# Fitting a minibinder to a phenylalanine-rich surface

A single arginine is the only charged residue in this site, surrounded by phenylalanines and other mostly nonpolar side chains. The target is a DUF1707 and DUF2154 domain-containing protein from a Geodermatophilaceae bacterium, and the binder is a 64-residue design that meets it with two helices. Structures and binding effects here come from computation, not experiment.

Target sequence: MEIQRREPSRPDRAPTDEQRAAGVDVLQEAVGEGRLTLGEFTDRVDVVLAAATTAELHVALADLPRDLPVVGSSSSAPAAFSVFGDIRVSGRWRLRERNRGMTVFGDVRFDLRDSVCAEAEVTIEGRTVFGDVVVVVPEGVEAELSGFTIFGDRRLQLAAVPRHPHTPLVRVNGFTLFGDIRVVSSAARDGSSRRRRALSHGRDPHSRGAPPPVYPPKGQAP

Starting binder: SEKKKQMKEFYEEAMRIMQAMLRFLERRLEESGDGEDAEEIKRKIEMLKEGIEKLRKAFEKIFN

Predicted starting complex, target first:
């Protein structure tokens, strides 16, 4: 099939459903190959779904890494044990099928926003005695919470957004005696979600009090 | 109930770990004497003793 460059005639048109689906497929392939973290994937999918034009769609697909070298072992997810001190897993790490952390005096924290994942389902097990168990997932990633605490709260606080396709199901088994167990959704830490939410540049100078939007003709040359 | 059984099992495991660590640190303190490491070991021993007692009292109220 000839890969023809016919796009110059449609830079301002809304993306078709097929174009959006193709964009998500590119992003899914990248996350599955470890080229995007889970948080980066969800952020870019939000841009694809919110794009008003094909130009905006292409912004979401721009600058995808070709390779993402995995530093250290691919099994460096921390099956960590401590008695004094926190177990903290964050940054660029590979989610495995099972991921465990345990301490006695301290918190167990797993932040999945910058992780990479090729699994459809993962389990996070956190255990402490005196401290909290906290798991942070990107918005749009589905999570379940089981386990217990004696003196504290168990809370699953996911953002009220549709599940992003092709993200893993995150099963959290949390256990503490004195402290809270929390699973929360949060946006990427570098503020890229805020920039992507601001929608791309569709401003008109000196246009205010405009009537309800009808498909206005393009009549203005730059 | 089934939740109480899980809680008791978790309590027993936590207690076992804390008591084993307490015995280990008490031995280390005897070997260490009055060195600088001794102050950190003493703090950890105190944390363990307080934690063991707090956990024991909490479970006494729940299962008695």
């Amino acid at each position: 099939m000839e890969i023809q460059r016919r796009e110059p005639s449609r830079p301002d048109r809304a993306p078709t459903d097929e174009q959006r689906a193709a964009g998500v497929d590119v992003l899914q392939e990248a996350v599955g190959e470890g080229r995007l973290t889970l948080g980066e994937f969800t952020d870019r999918v939000d841009v694809v779904l919110a794009a008003a034009t094909t130009a905006e769609l292409h912004v979401a697909l721009a600058d995808l890494p070709r390779d993402l070298p995995v530093v250290g072992s691919s099994s460096s997810a921390p099956a960590a044990f401590s008695v004094f001190g926190d177990i903290r897993v964050s940054g660029r790490w590979r989610l495995r099928e099972r991921n465990r952390g345990m301490t006695v005096f301290g918190d167990v924290r797993f932040d999945l926003r910058d992780s990479v994942c090729a699994e459809a389902e993962v389990t996070i097990e956190g255990r402490t005695v005196f401290g909290d168990v906290v798991v942070v997932v990107p918005e749009g990633v589905e999570a379940e919470l089981s386990g217990f605490t004696i003196f504290g709260d168990r809370r699953l606080q996911l953002a009220a957004v549709p599940r992003h396709p092709h993200t893993p199901l995150v099963r959290v088994n949390g256990f503490t005696l004195f402290g809270d167990i929390r699973v929360v959704s949060s946006a990427a830490r570098d503020g890229s979600s805020r920039r992507r939410r601001a929608l791309s540049h569709g401003r008109d100078p000196h246009s205010r009090g405009a009537p309800p939007p009808v498909y206005p003709p393009k009549g203005q040359a730059p | 109930s089934e939740k109480k059984k899980q809680m008791k099992e978790f309590y027993e495991e936590a207690m076992r770990i804390m008591q084993a660590m307490l015995r280990f640190l008490e031995r280390r303190l005897e070997e260490s004497g009055d060195g600088e490491d001794a102050e950190e070991i003493k703090r950890k021993i105190e944390m363990l003793k307080e934690g063991i007692e707090k956990l024991r009292k909490a479970f006494e109220k729940i299962f008695n």

Each round mutates the template, meaning the best design so far, and is judged against it. Residues numbered up to 64 are the binder's, and all higher numbers are the target's.

## 1. What does p.Met7Thr/p.Leu25Ile do?

The pair is predicted to impair binding severely. On helix 1, Met7 lies against the target's Phe148 and Ile150, whereas the shorter Thr7 reaches only Phe148. Leu25 rests on Phe84, but Ile25 finds no lasting partner. The Phe10–Phe148 and Phe59–Ile150 contacts also disappear. Both new side chains branch close to the backbone, which may limit their reach and strain the helix.

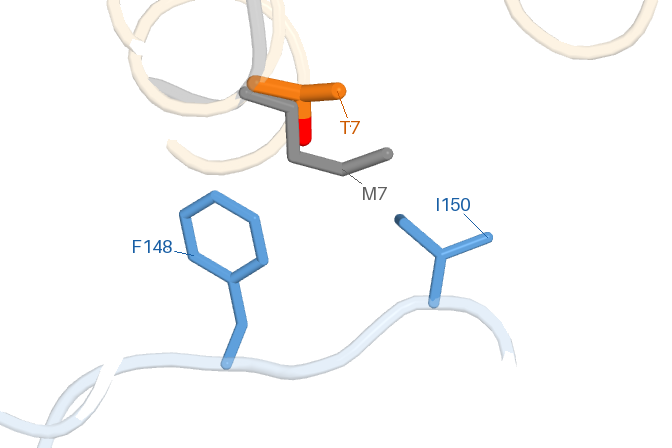
The p.Met7Thr mutation beside Phe148 and Ile150, with the old side chain gray, the new one orange and target residues blue. Only one of the repeated predictions is pictured each time, with dashes for its possible hydrogen bonds; the discussion ignores those that don't recur across predictions.

## 2. How does p.Met47Gln/p.Leu55Phe fare?

These helix 2 mutations are predicted to be highly deleterious. Gln47 keeps methionine's partners, Phe84 and Phe105, but offers their rings a polar amide. Phe55 retains Leu177 and adds Val129. The binder shifts, bringing Ile17 onto Phe81 and separating Phe59 from Ile150, so the larger ring may be disturbing the fit.

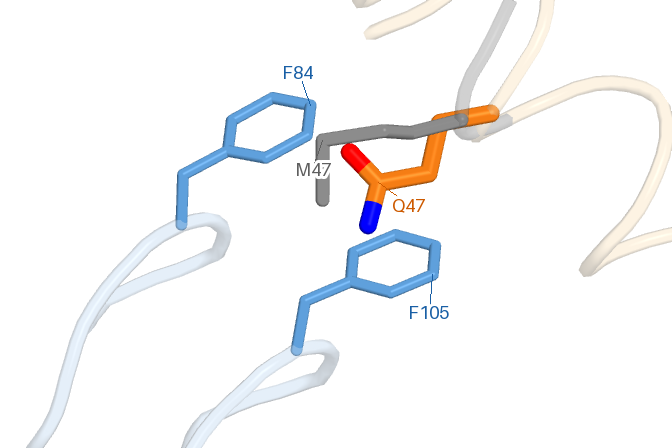
The p.Met47Gln mutation with target Phe84 and Phe105.

## 3. What follows from p.Gly51Met/p.Phe59Met?

The combination is predicted to be very damaging, and no reliable bound arrangement emerges. In the template, helix 2's Gly51 just grazes Phe130 and Phe59 leans on Ile150. A side chain at 51 may crowd the target, though losing the ring at 59 could also matter.

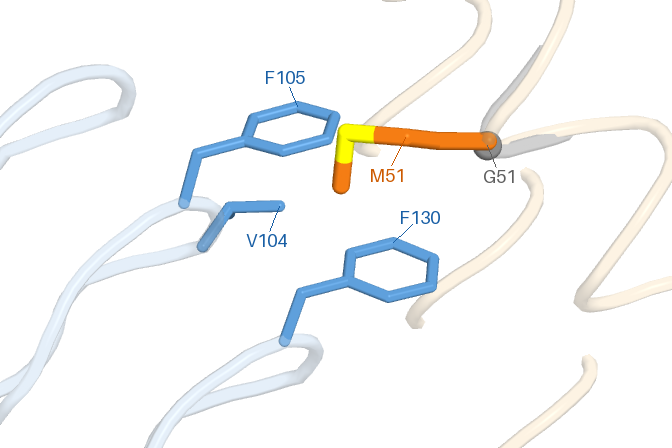
The p.Gly51Met mutation near target Val104, Phe105 and Phe130.

## 4. What is the effect of p.Met7Gln/p.Lys44Gln?

This pair is predicted to improve binding and becomes the template. Gln7 preserves the contacts with Phe148 and Ile150, and Gln44, on helix 2, stays against Phe84. Elsewhere, Leu55 gains Val129 and Phe130, and Phe59 gains Phe151. Glutamine roughly matches methionine's length, and at 44 it removes a charge beside an aromatic ring. Either change might help helix 2 settle.

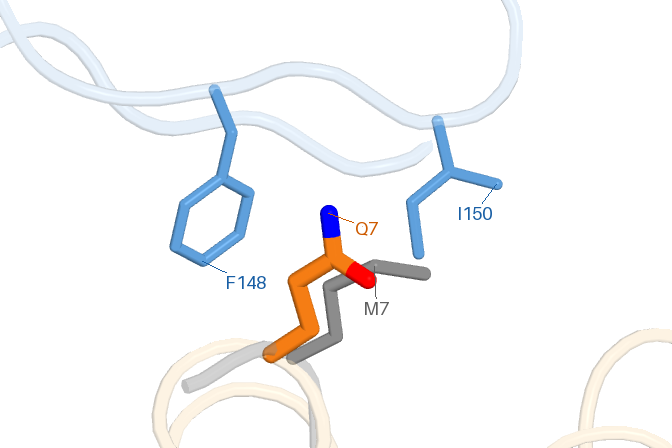
The p.Met7Gln mutation with target Phe148 and Ile150.

## 5. Where does p.Lys54Leu/p.Phe59Leu lead?

Two leucines on helix 2 are predicted to impair binding greatly, leaving its geometry uncertain. Lys54 had lain along Phe130 and Phe178, presumably using its long hydrocarbon stem, while Phe59 covered Ile150, Phe151, Leu177 and Phe178. Leucine may be too short for one role or too small for the other.

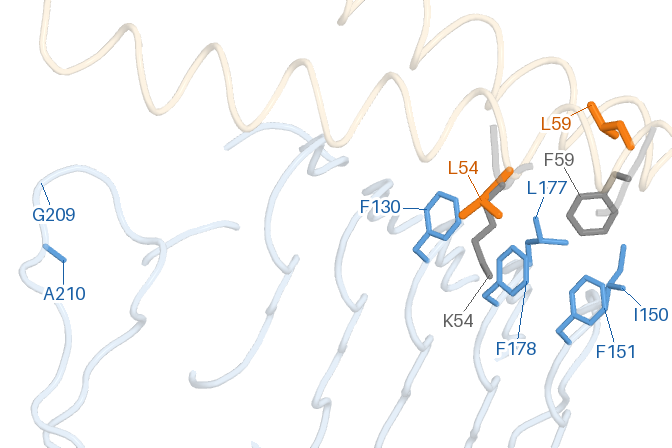
The p.Lys54Leu/p.Phe59Leu mutations amid target residues including Phe130, Ile150, Phe151, Leu177 and Phe178.

## 6. What happens with p.Glu13Asp/p.Gly51Tyr?

The change is predicted to be strongly deleterious, with no dependable placement of the binder. Helix 1's Glu13 had formed a salt bridge with the site's arginine, Arg127, which the shorter aspartate may struggle to reach. Tyrosine also brings a large ring to where Gly51 skimmed Phe105 and Phe130.

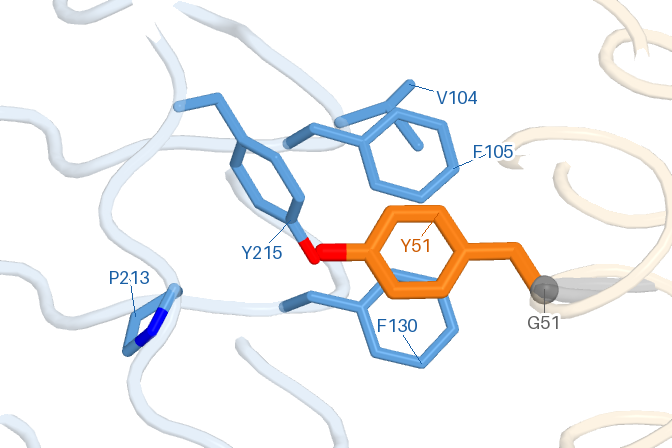
The p.Gly51Tyr mutation with target residues including Val104, Phe105 and Phe130.

## 7. What about p.Phe10Leu/p.Gly51Asp?

Together they are predicted to be severely damaging, and the model cannot position the binder confidently. Phe10, on helix 1, had nestled among Arg127, Phe148, Phe175, Thr176 and Leu177, a space leucine probably fills less well. Asp51 would put a charge next to Phe105 and Phe130.

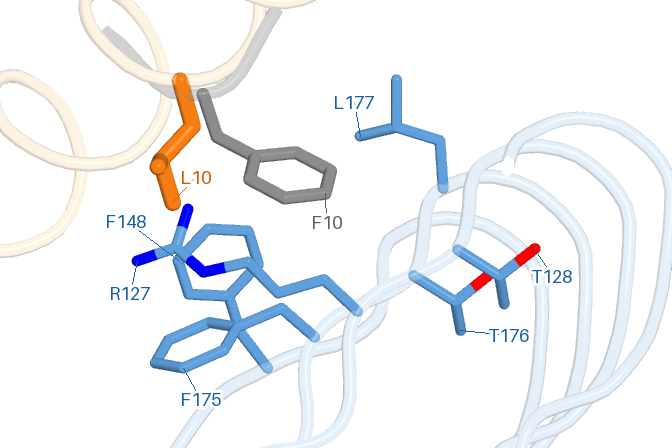
The p.Phe10Leu mutation with target Arg127, Thr128, Phe148, Phe175, Thr176 and Leu177.

## 8. What does p.Tyr11Phe/p.Ser32Asn change?

The pair is predicted to be beneficial and is carried forward. On helix 1, Tyr11 only brushed Leu177, but Phe11 sits against both Ile150 and Leu177. Ile62 regains its starting contacts with Ile150 and Phe151, while Phe59 leaves Ile150, Phe151 and Leu177. Loop residue 32 has no stable target contact in either form. Removing the hydroxyl plausibly suits this nonpolar patch, although that mutation is not tested alone.

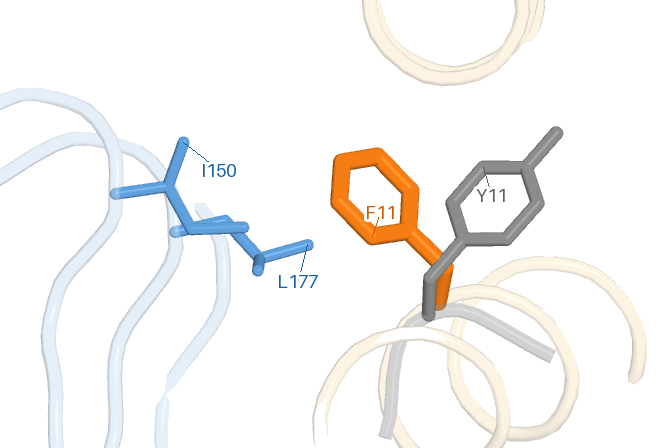
The p.Tyr11Phe mutation with target Ile150 and Leu177.

## 9. How does p.Lys3Glu/p.Met18Thr compare?

These helix 1 mutations are predicted to impair binding. Met18 spans Val104, Phe105 and Phe130, whereas Thr18 hardly reaches Val104, and Leu55 loses Leu177. Glu3 meets Phe148, which Lys3 did not, and Ala14 gains Val129. Those additions apparently fail to replace methionine's nonpolar coverage.

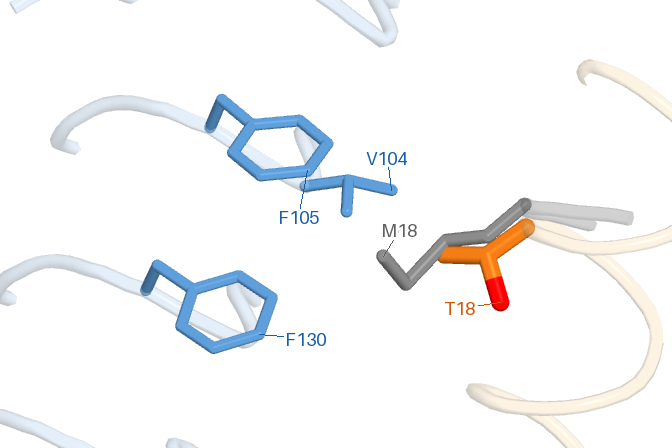
The p.Met18Thr mutation with target Val104, Phe105 and Phe130.

## 10. What comes of p.Lys3Glu/p.Ile62Val?

This pair is predicted to be neutral, so the template stays. Glu3 only grazes Phe148. At the end of helix 2, the smaller Val62 keeps Phe151 but gives up Ile150, perhaps offset by Ala58 meeting Phe178. Because Glu3 appears in both rounds, this result points to Thr18 as the likelier problem in round 9.

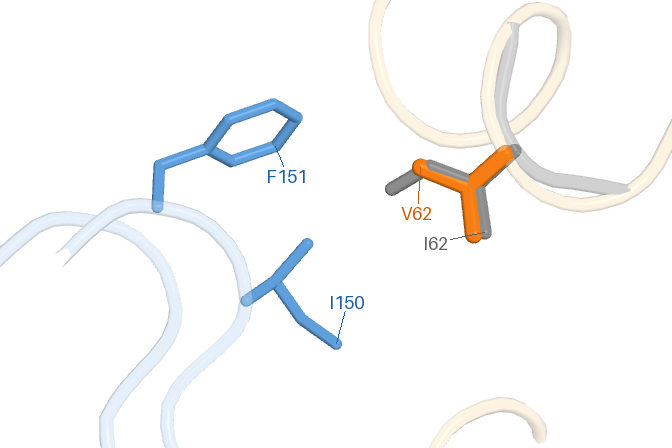
The p.Ile62Val mutation with target Ile150 and Phe151.

## 11. What does p.Phe10His/p.Phe11Gln do?

The double replacement is predicted to be highly damaging and yields no trustworthy complex. Phe10 had filled the space by Phe148 and Phe175, and Phe11 had covered Ile150 and Leu177. More polar side chains probably gain less from burial there and are costlier to remove from water.

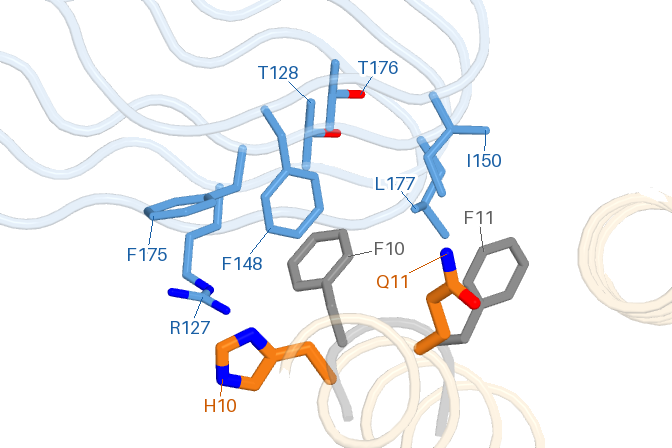
The p.Phe10His/p.Phe11Gln mutations with target residues including Phe148, Ile150, Phe175 and Leu177.

## 12. How does p.Gln44Asn/p.Gly51Glu fare?

Binding is predicted to be badly impaired, and the binder's placement becomes uncertain. Asparagine shortens the side chain that lay on Phe84, while glutamate adds bulk and charge near Phe105 and Phe130. Every replacement of Gly51 has had this result, suggesting a lack of room, though each comes with another mutation.

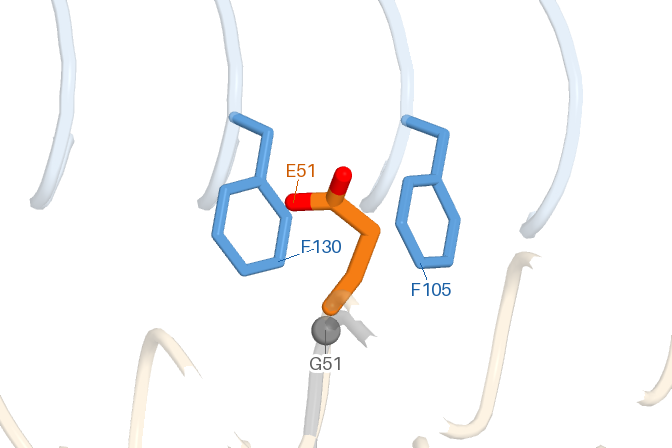
The p.Gly51Glu mutation near target Phe105 and Phe130.

## 13. What follows from p.Gln7Lys/p.Ile17Arg?

These two positive charges on helix 1 are predicted to be strongly deleterious. Lys7 still meets Phe148 and Ile150. Ile17 lightly touched Phe81, Val83, Met102 and Val104, but Arg17 skims only Phe81 and Met102. The binder moves and Ile62 loses Phe151, possibly because charge sits poorly against these nonpolar patches.

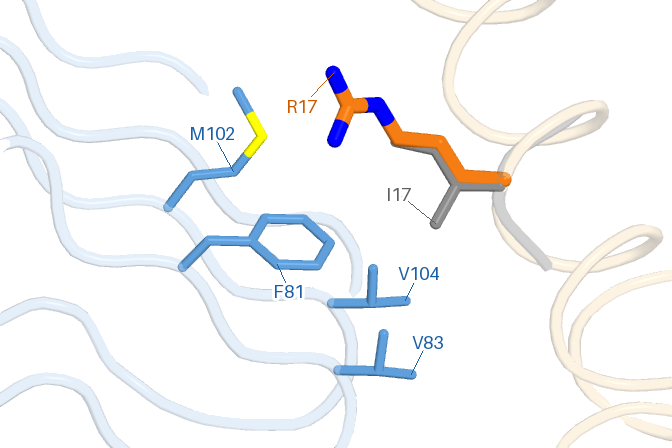
The p.Ile17Arg mutation with target Phe81, Val83, Met102 and Val104.

## 14. What is the effect of p.Phe11Lys/p.Ile62Leu?

The pair is predicted to be damaging. Lys11 loses Ile150 and only brushes Leu177, while Leu62 keeps Ile150 but loses Phe151. New Ala58–Phe178 and Phe59–Ile150 contacts seem insufficient to make up for trading a buried ring for a charged chain.

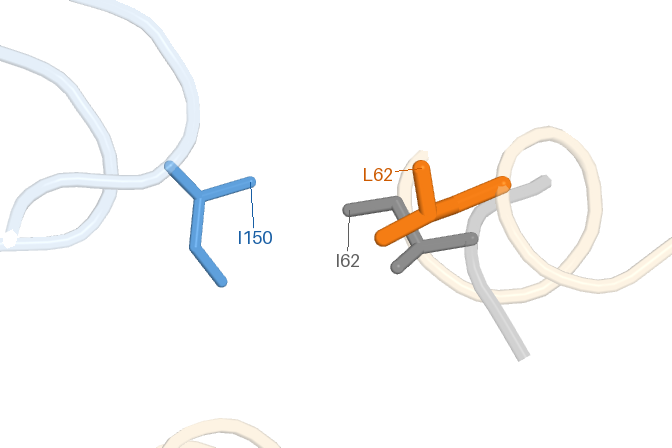
The p.Ile62Leu mutation with target Ile150.

## 15. What happens with p.Gln7Leu/p.Met18Phe?

Although both are hydrophobic, these replacements are predicted to impair binding sharply. Leu7 retains Phe148 and Ile150, and Phe18 keeps Val104 and Phe130 but loses Phe105. The binder shifts: Met21 gains Phe84, while Phe10 parts from Arg127, Phe148 and Thr176. A rigid ring may not fit where flexible methionine does.

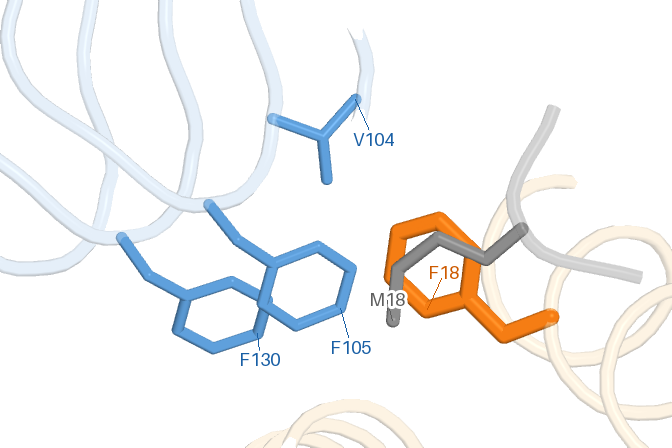
The p.Met18Phe mutation with target Val104, Phe105 and Phe130.

## 16. Where does p.Phe11Ile/p.Lys54Tyr lead?

The combination is predicted to be very deleterious. Ile11 holds Leu177 but misses Ile150. Tyr54 loses Phe130 and makes only slight contact with Phe178, and Ala58 leaves Phe151. Reach and shape seem to matter at these positions, beyond being nonpolar or aromatic.

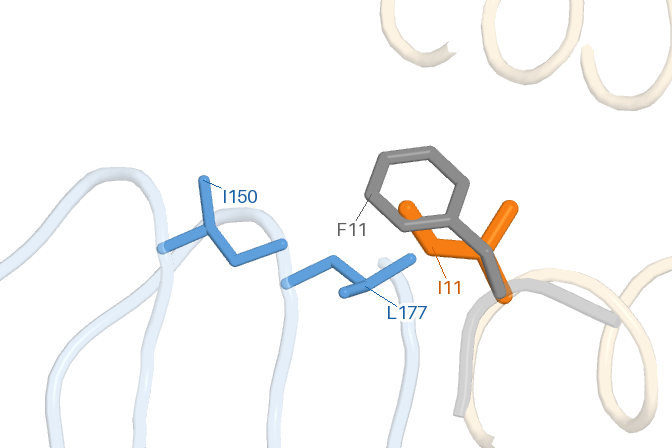
The p.Phe11Ile mutation with target Ile150 and Leu177.

## 17. What does p.Gln7Arg/p.Ala58Ile change?

This pair is predicted to be severely damaging. Arg7 keeps Phe148 but loses Ile150. On helix 2, Ile58 adds Phe178 to alanine's contact with Phe151, yet Lys54 comes away from Phe130 and Phe178. The bulkier residue may displace its neighbor one turn along the helix.

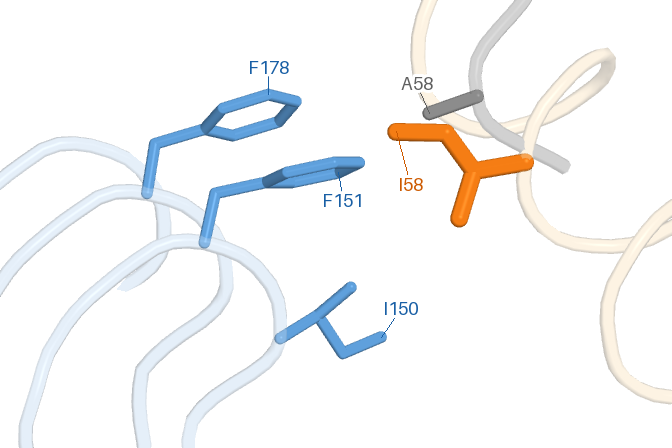
The p.Ala58Ile mutation with target Ile150, Phe151 and Phe178.

## Which design comes out on top?

The round 8 template, carrying p.Met7Gln/p.Tyr11Phe/p.Ser32Asn/p.Lys44Gln, is predicted to bind far better than the start, with a confidently modelled interface.

Final binder: SEKKKQQKEFFEEAMRIMQAMLRFLERRLEENGDGEDAEEIKRQIEMLKEGIEKLRKAFEKIFN

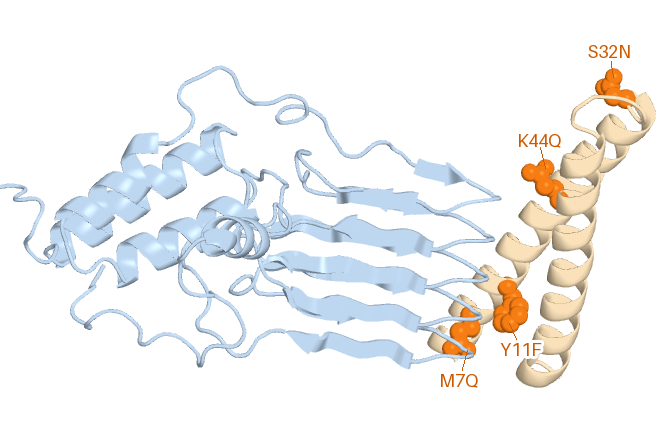
The final complex, with the target pale blue, the binder pale orange and side chains that differ from the start as orange spheres.

## What does this target want from a binder?

The predictions favor closely fitted, mostly nonpolar side chains, though paired mutations make each individual preference an inference. On helix 1, they favor Phe10 by the target's Phe148 and Phe175, Phe11 across Ile150 and Leu177, and flexible Met18 over Val104, Phe105 and Phe130. Met21 covers Val83, Leu25 covers Phe84, and uncharged Gln7 lies along Phe148 and Ile150.

On helix 2, they favor Gln44 at Phe84, Met47 and Leu48 against Phe84 and Phe105, and long Lys54 with Leu55 around Phe130 and Phe178. Small residues appear best at Gly51 and Ala58, while isoleucine or valine serves at 62, beside Phe151.

They weigh against extra bulk at 51, 55 or 58, smaller or polar replacements at 10, 11 and 18, a ring at 18, and positive charge at 7, 11 or 17.